The target is an insertion element IS402-like domain-containing protein from Burkholderiaceae. Its binding site is a mostly helical surface where a hydrophobic patch is bordered by polar and positively charged side chains.

Target sequence: MNTSASKSRPHSPPNSDLTDEQWHRIVPLLPEMKEHGPRRGRPSIDIRWVVNSVMWVLHARAPWSAMPEHYPPYQTAHRYYLRWKKSGVLADIVLTLFGSDAIMDRPVTRRSAA

The starting design is a 69-residue minibinder: MESKAEKKRKKLLKKYRRLKEFPVIFFNIEEIDFKEKNPNPTEEEKEKFYEKAIKKIKKRFKKIIKKIQ

Backbone model:
Amino acid sequence: MNTSASKSRPHSPPNSDLTDEQWHRIVPLLPEMKEHGPRRGRPSIDIRWVVNSVMWVLHARAPWSAMPEHYPPYQTAHRYYLRWKKSGVLADIVLTLFGSDAIMDRPVTRRSAA
Amino acid sequence: MESKAEKKRKKLLKKYRRLKEFPVIFFNIEEIDFKEKNPNPTEEEKEKFYEKAIKKIKKRFKKIIKKIQ
Repeated sequence: MNTSASKSRPHSPPNSDLTDEQWHRIVPLLPEMKEHGPRRGRPSIDIRWVVNSVMWVLHARAPWSAMPEHYPPYQTAHRYYLRWKKSGVLADIVLTLFGSDAIMDRPVTRRSAA
Repeated sequence: MESKAEKKRKKLLKKYRRLKEFPVIFFNIEEIDFKEKNPNPTEEEKEKFYEKAIKKIKKRFKKIIKKIQ
């Protein structure tokens, strides 16, 4: 399908891409950033960019295939989304990024079971 | 004009405005999962989903709000 998304998007949700501050706050939550040592030859996909694409979909309430073309392939974003949702990482990310300061001041009981 | 589900979402957001967009985003996660499992849902299926999702979100945020008080 295509491409009519290029311009007529009703101003996709307010810039959902992570700021540097937001990125730094969620890095400790990401298993992909905690794996052993440097991941030389890691194939590849910029995890921050994947998070950006997932955030877009969550805010837009859109199908994965409707993601703007400048994000990673939607199948890739979807795969990480499912992995993070199963492990509980997605909930931690959402709480960290979008929770109020009052929520951020208390430890969230571990959501690892989700 | 507005769907029933959208009205319920707005009520939830208003009730938990101290949480900023967190309740809305959590609803959006449930909605995405539903659409993947039900790509062409009937209106009845959509309504059942929204009722169920709202209940889950109310439960989740009720506990969180109690913890920060």

All structures and binding outcomes here are computer predictions, not measurements.

The binder's second helix makes most of the starting interface. Its Phe22, Ile25, Phe26, Ile29 and Ile32 cover a patch that includes target Leu58, Val94 and Phe98, while its Glu31, Asp33 and Glu36 meet target Arg61, Lys85 and His78, respectively. Each step mutates the current lead, the best design so far, and mutations carry forward only when the variant takes its place.

Q: Is predicted binding worse or better with L19I+D33L+K67H?

A: Much worse, and the binder cannot be placed reliably. Binder positions 19 and 67 have no steady target contact in the starting design, whereas Asp33 hydrogen-bonds to target Tyr81 and forms a salt bridge with target Lys85. Leucine can do neither, a plausible cause that this triple mutation does not isolate.

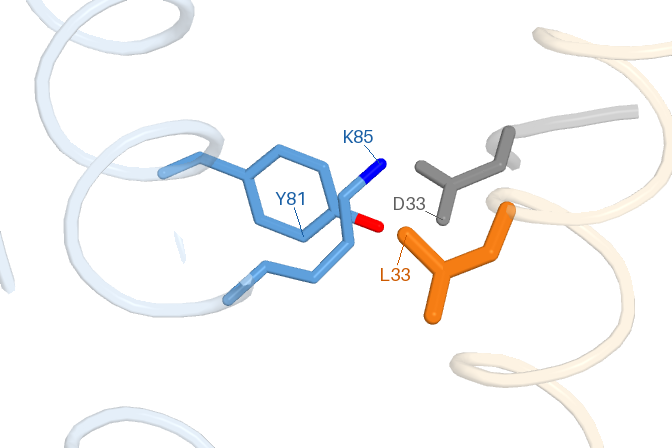
D33L is shown with target Tyr81 and Lys85, with the old side chain gray, the new one orange and target residues blue. Throughout, dashed lines are the polar contacts of just the one model drawn; only those that persist from model to model count as bonds in the text.

Q: What would you expect from L19K+N28V+E36N?

A: Expect far weaker binding, with no dependable pose. Binder Asn28 normally hydrogen-bonds to the backbone of target Leu58, and binder Glu36 to target Trp64 and His78. A valine side chain cannot make the first bond, and the shorter asparagine may not reach the other partners.

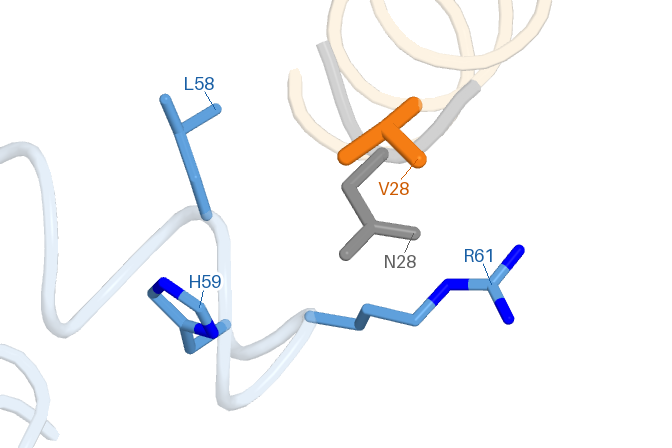
N28V is shown with target Leu58, His59 and Arg61.

Q: Would N28A+E36N+I68L outcompete the current lead?

A: No, it is predicted to lose, and its placement is uncertain. The same two hydrogen-bonding positions change, along with binder Ile68, which rests on target Ile103 from the third helix. Lost polar contacts may again contribute, though the contacts do not explain why this drop is smaller.

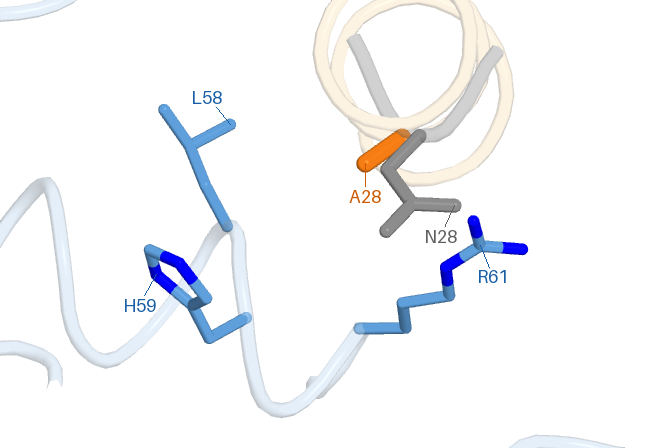
N28A is shown with target Leu58, His59 and Arg61.

Q: How does F26R+D33T+E36M stack up against the current lead?

A: Far behind it in predicted binding, without a trustworthy pose. Arginine brings charge to where binder Phe26 covers the nonpolar target Ala91 and Val94. The other mutations remove the carboxylates facing target Lys85 and His78, so any of the three could hurt.

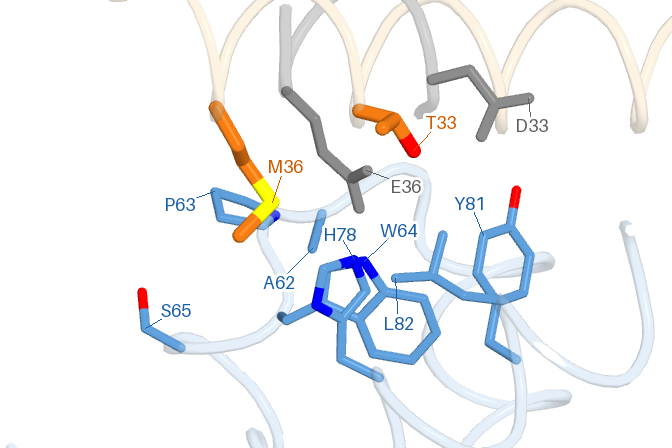
E36M and D33T are overlaid on the earlier pose, near target Trp64, His78 and Tyr81.

Q: Does R9K+L13I+T42S favour or disfavour binding?

A: It does neither in the prediction, so the current lead stays. Binder position 9 keeps a positive charge near target Arg61, and binder positions 13 and 42 remain without steady contacts. The salt bridge from binder Glu6 to target Arg61 and the contact from binder Ile32 to target Tyr81 disappear, suggesting that neither is essential.

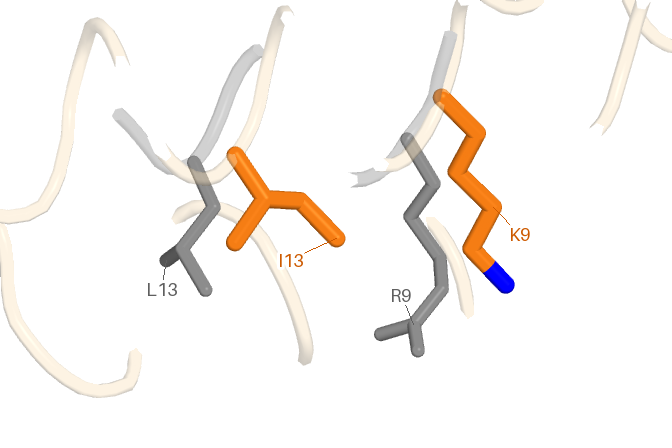
R9K and L13I are shown with the old binder overlaid on the new pose and no target residue close enough to draw.

Q: Is predicted binding worse or better with K20S?

A: Better, and this variant becomes the current lead. Lys20, in the loop before the binder's second helix, has no steady target contact, while serine just grazes target Phe98 and Ala102. A small, uncharged residue may let the loop approach more easily, although such light contacts hardly explain the gain alone.

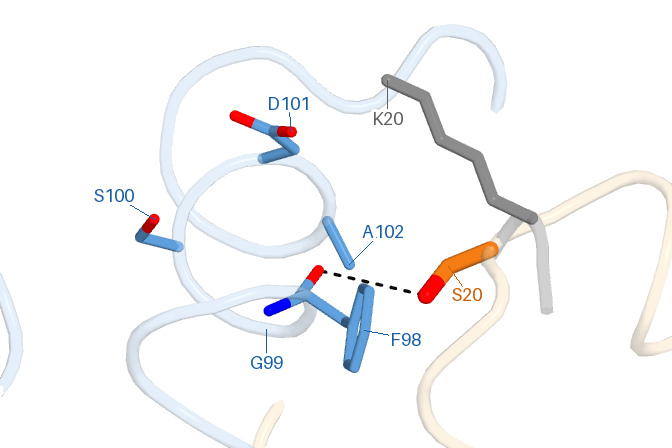
K20S is shown with the target stretch from Phe98 to Ala102.

Q: What would you expect from F22S+I25M+F26L?

A: Expect much stronger binding; all three mutations carry forward. Binder Ser22 gives up the ring's contacts with target Val94 and Gly99 but still meets target Leu95 and Phe98. Binder Met25 keeps its predecessor's contacts with target His59, Val94 and Phe98, as binder Leu26 does with target Ala91 and Val94.

The pose shifts, and the backbones of binder Glu21 and Ser22 now hydrogen-bond to the backbone of target Phe98. Binder Ser20 also settles against target Gly99, and binder Phe61 against target Leu95. Removing bulky rings plausibly lets the main chains meet, but no single mutation can be credited.

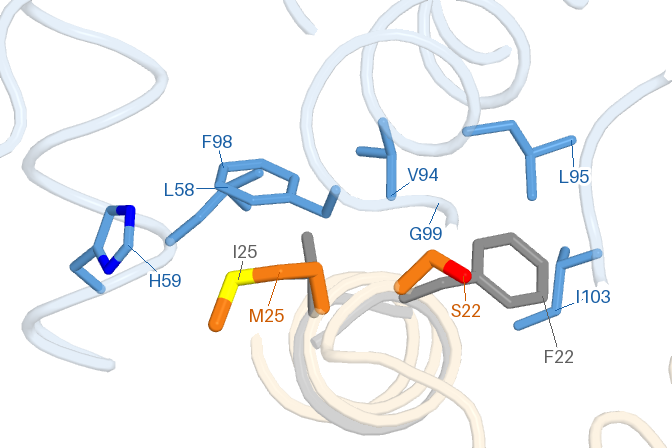
F22S and I25M are shown with target His59, Val94, Leu95 and Phe98.

Q: Would S20Y+M25F+I29L outcompete the current lead?

A: No, it is predicted to lose heavily, with no clear docking arrangement. In the current lead, binder Ser20 hydrogen-bonds to the backbone of target Phe98, and binder Met25 lies against that same residue. Two new rings may crowd this area, while leucine reshapes the side chain that meets target Leu58, Tyr81 and Leu90.

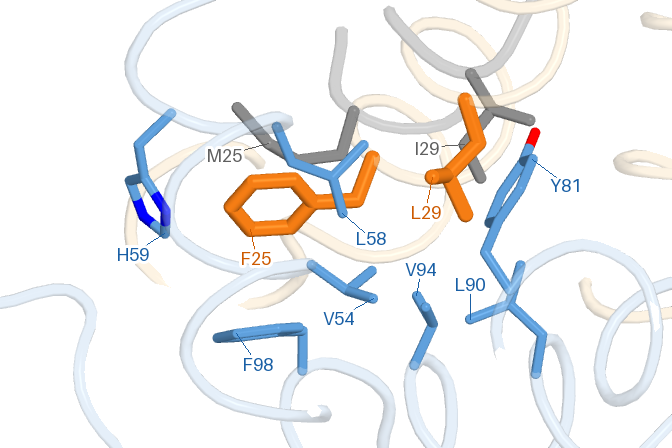
I29L and M25F are shown with target Leu58, Tyr81, Leu90 and Phe98.

Q: How does R18N+L19N+S20G stack up against the current lead?

A: Far behind it in modelled binding. Binder Asn18 gains a backbone hydrogen bond to target Ser100, but binder position 19 loses its own, along with its packing against target Ile103. Glycine also drops serine's bond to target Phe98. Poorer packing and a more flexible loop are both plausible causes.

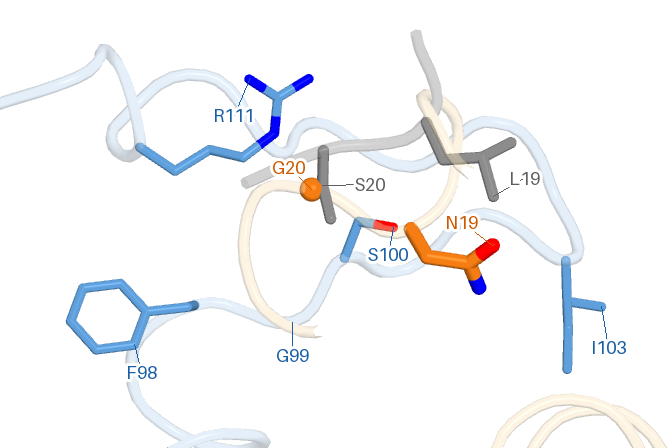
S20G and L19N are shown with target Phe98, Gly99, Ser100 and Ile103.

Q: Does I68L favour or disfavour binding?

A: It strongly disfavours predicted binding. This third-helix side chain trades target Ala102 for Ile103 and Met104. Elsewhere, binder Ile29 gains contact with target Lys85, but binder Arg9 and Phe61 lose their packing against target Arg61 and Leu95. Moving a side-chain branch may disturb the wider fit, though the contacts do not explain so large a loss.

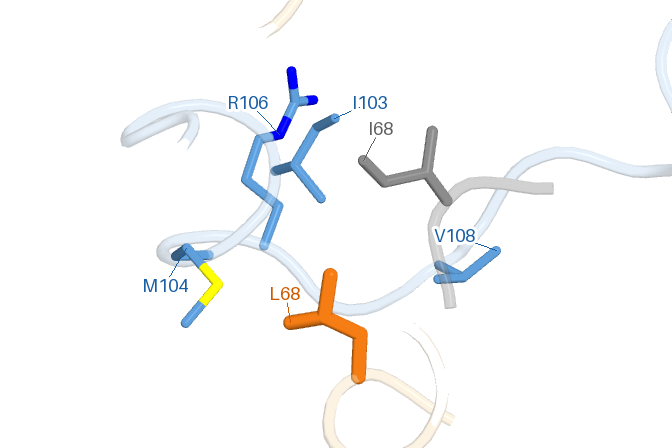
I68L is shown near target Ile103 and Met104, with the old binder overlaid on the new pose.

Q: Is predicted binding worse or better with R9E+E36L+I68L?

A: Much worse, and no reliable pose emerges. A negative charge at binder position 9 looks attractive beside target Arg61. However, it arrives with I68L, already unfavourable alone, and with a leucine that cannot replace binder Glu36's hydrogen bond to target His78. The effect of the charge reversal itself is unknown.

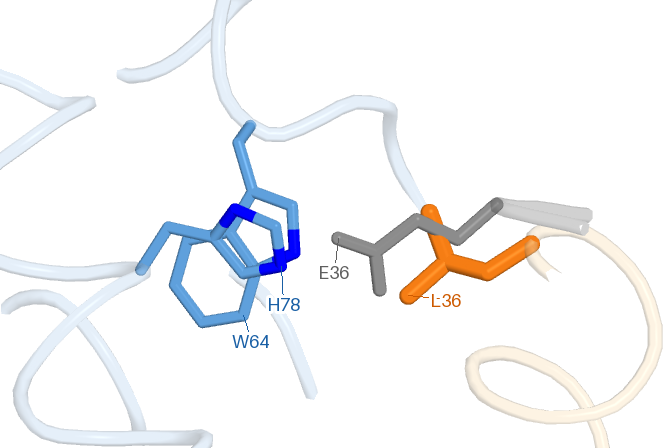
E36L is shown with target Trp64 and His78.

Q: What would you expect from M25I+L26F+I32V?

A: Expect weaker binding, most likely. Binder positions 25 and 26 return to their starting residues and keep their partners, with the phenylalanine adding target Leu95. Binder Val32 retains target Val57 and Leu58 and adds Arg61 and Trp64. Meanwhile, binder Ser22 and Glu36 lose their packing against target Leu95 and His78. Touching more residues locally may come at the expense of the fit elsewhere.

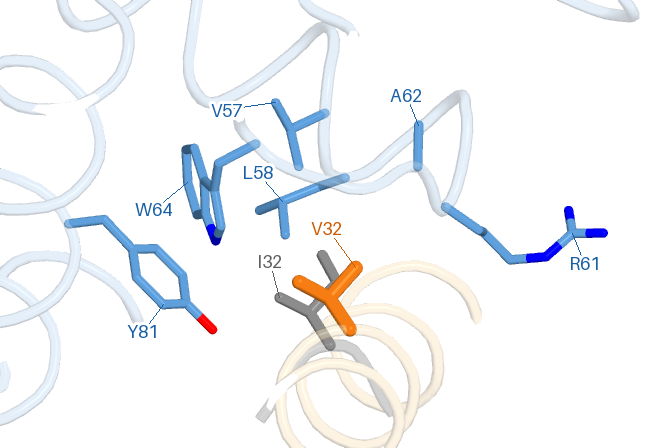
I32V is shown with target Val57, Leu58, Arg61 and Trp64.

Q: Would R9E+D33L+K35E outcompete the current lead?

A: No, it is predicted to lose by a wide margin, and its pose is unresolved. Two positive binder charges near target Arg61 become negative, which could relieve repulsion, but binder Asp33 can no longer pair with target Lys85. D33L again accompanies a large loss, making it a suspect without isolating it.

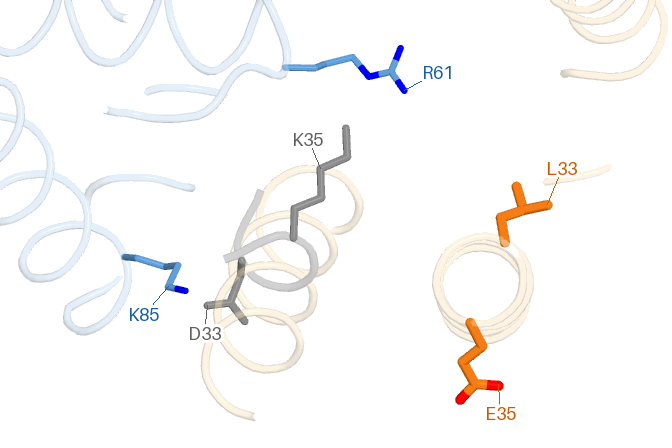
D33L and K35E are overlaid on the earlier pose, near target Arg61 and Lys85.

Q: How does A5K+S20Y+M25L stack up against the current lead?

A: Far behind it in computed binding. Binder Tyr20 loses serine's hydrogen bond to target Phe98 and its contacts with target Gly99 and Ser100. Binder Leu25 keeps methionine's partners and adds target Leu58, while binder position 5 has no steady contact either way. The pose shifts, parting binder Glu6 and Arg9 from target Arg61. Both steps containing S20Y fit the idea that the loop has little room for a ring.

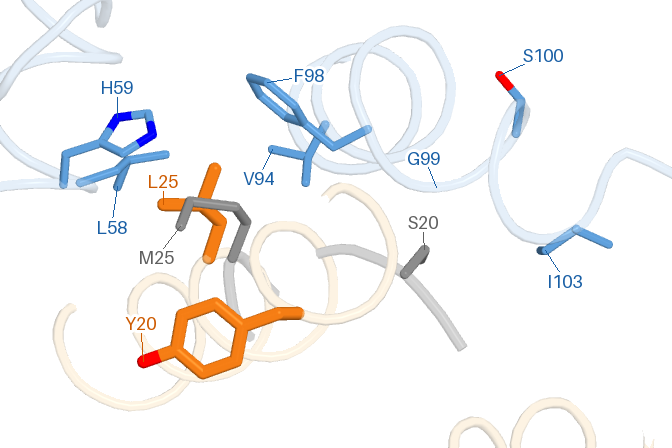
M25L and S20Y are shown with target Leu58, Phe98, Gly99 and Ser100.

Q: Does I32V+K35V+K67R favour or disfavour binding?

A: It favours predicted binding, and all three mutations join the current lead. At binder position 35, valine removes a positive charge near target Arg61 and rests against target Pro63. Binder Val32 again adds target Arg61 and Trp64, while binder position 67 still makes no steady contact. Binder Glu31 and Asp33 gain packing against target Arg61 and Tyr81. Exchanging repulsion for a nonpolar contact is a plausible explanation, but the mutations are not separated.

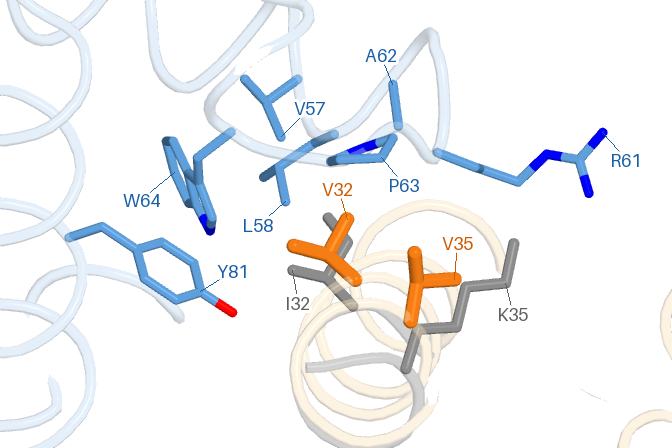
I32V and K35V are shown with target Leu58, Arg61, Pro63 and Trp64.

Q: Is predicted binding worse or better with E31D+E36N+F61Y?

A: Much worse. Binder Asp31 preserves the salt bridge with target Arg61, but binder Asn36 only brushes target Trp64, where glutamate lies against both Trp64 and His78. Binder position 61 also loses a faint contact with target Leu95. Shorter reach at binder position 36 would fit all the losses involving E36N.

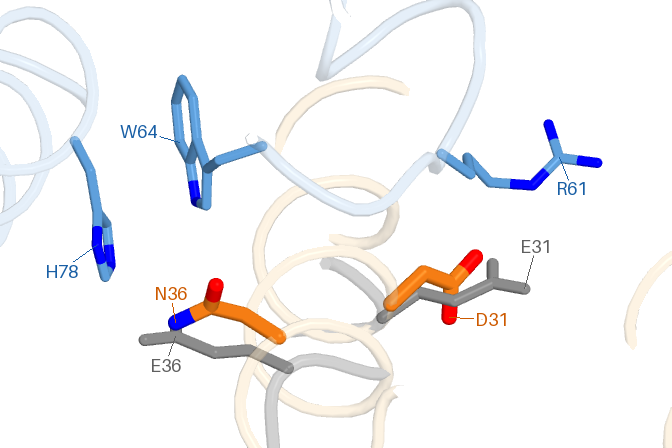
E36N and E31D are shown with target Arg61, Trp64 and His78.

Q: What would you expect from E21V?

A: Expect far weaker binding. Binder Glu21 lies against target Phe98 and bonds to its backbone, whereas valine touches target Gly99 instead. Binder Ser20 and Ser22 also lose their hydrogen bonds to target Phe98, and a new contact between binder Ile64 and target Leu95 does not compensate. Valine branches close to the main chain and may distort the start of the helix, showing how backbone bonds can depend on side chains.

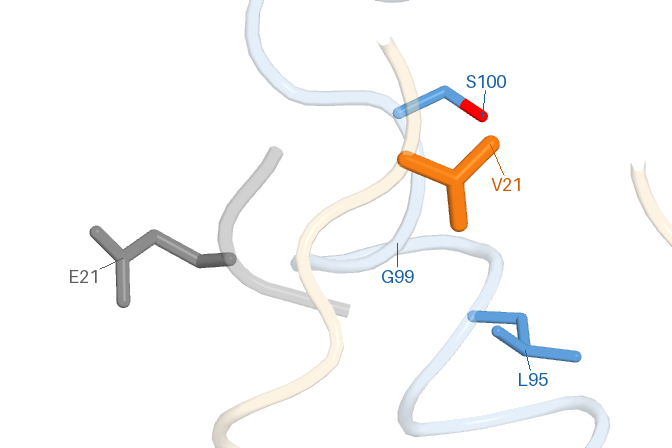
E21V is shown near target Leu95, Gly99 and Ser100, with the old binder overlaid on the new pose.

Q: Would S22N+V35K+F61V outcompete the current lead?

A: No, it is predicted to fall far short. Binder Asn22 still touches target Phe98, but the hydrogen bonds from binder positions 20 to 22 vanish, and binder positions 22 and 61 both leave target Leu95. Binder Lys35 trades contact with target Pro63 for a bond to the backbone of target Arg61. As with E21V, the broken bonds around target Phe98 may account for much of the loss.

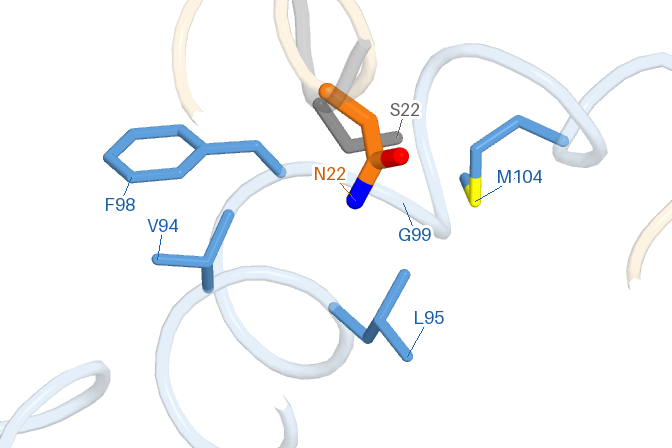
S22N is shown with target Val94, Leu95, Phe98 and Gly99.

The best design overall carries K20S+F22S+I25M+F26L+I32V+K35V+K67R. It has a confidently modelled interface and is predicted to bind far better than the start.

Final sequence: MESKAEKKRKKLLKKYRRLSESPVMLFNIEEVDFVEKNPNPTEEEKEKFYEKAIKKIKKRFKKIIKRIQ

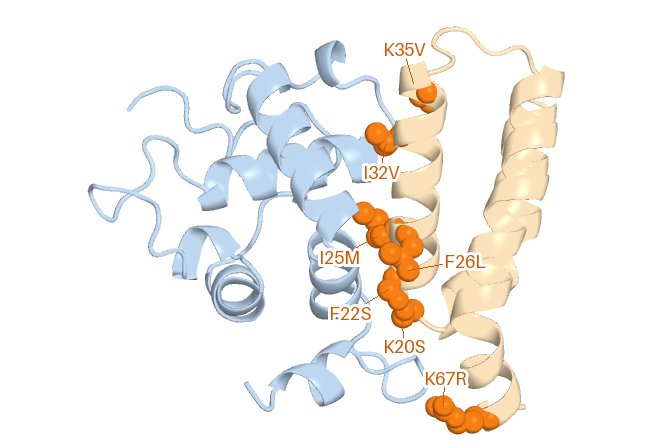
The final complex is shown with the target pale blue, the binder pale orange and side chains that differ from the start as orange spheres.

For this target, the predictions favour a binder whose Ser20, Glu21 and Ser22 come close enough to hydrogen-bond to the backbone of target Phe98. Along the second helix, they favour nonaromatic hydrophobic side chains: binder Met25, Leu26, Ile29 and Val32 over the patch around target Leu58 and Val94, and binder Val35 against target Pro63. In the third helix, binder position 68 does better with isoleucine than leucine.

At the rim, the favoured design keeps binder Asn28 bonded to the backbone of target Leu58, with acidic binder Glu31, Asp33 and Glu36 facing target Arg61, Lys85 and His78. The predictions argue against valine at binder position 21 and, less certainly because those mutations come in groups, against tyrosine or glycine at 20, a side chain larger than serine at 22, or replacing the polar residues at 28, 33 and 36.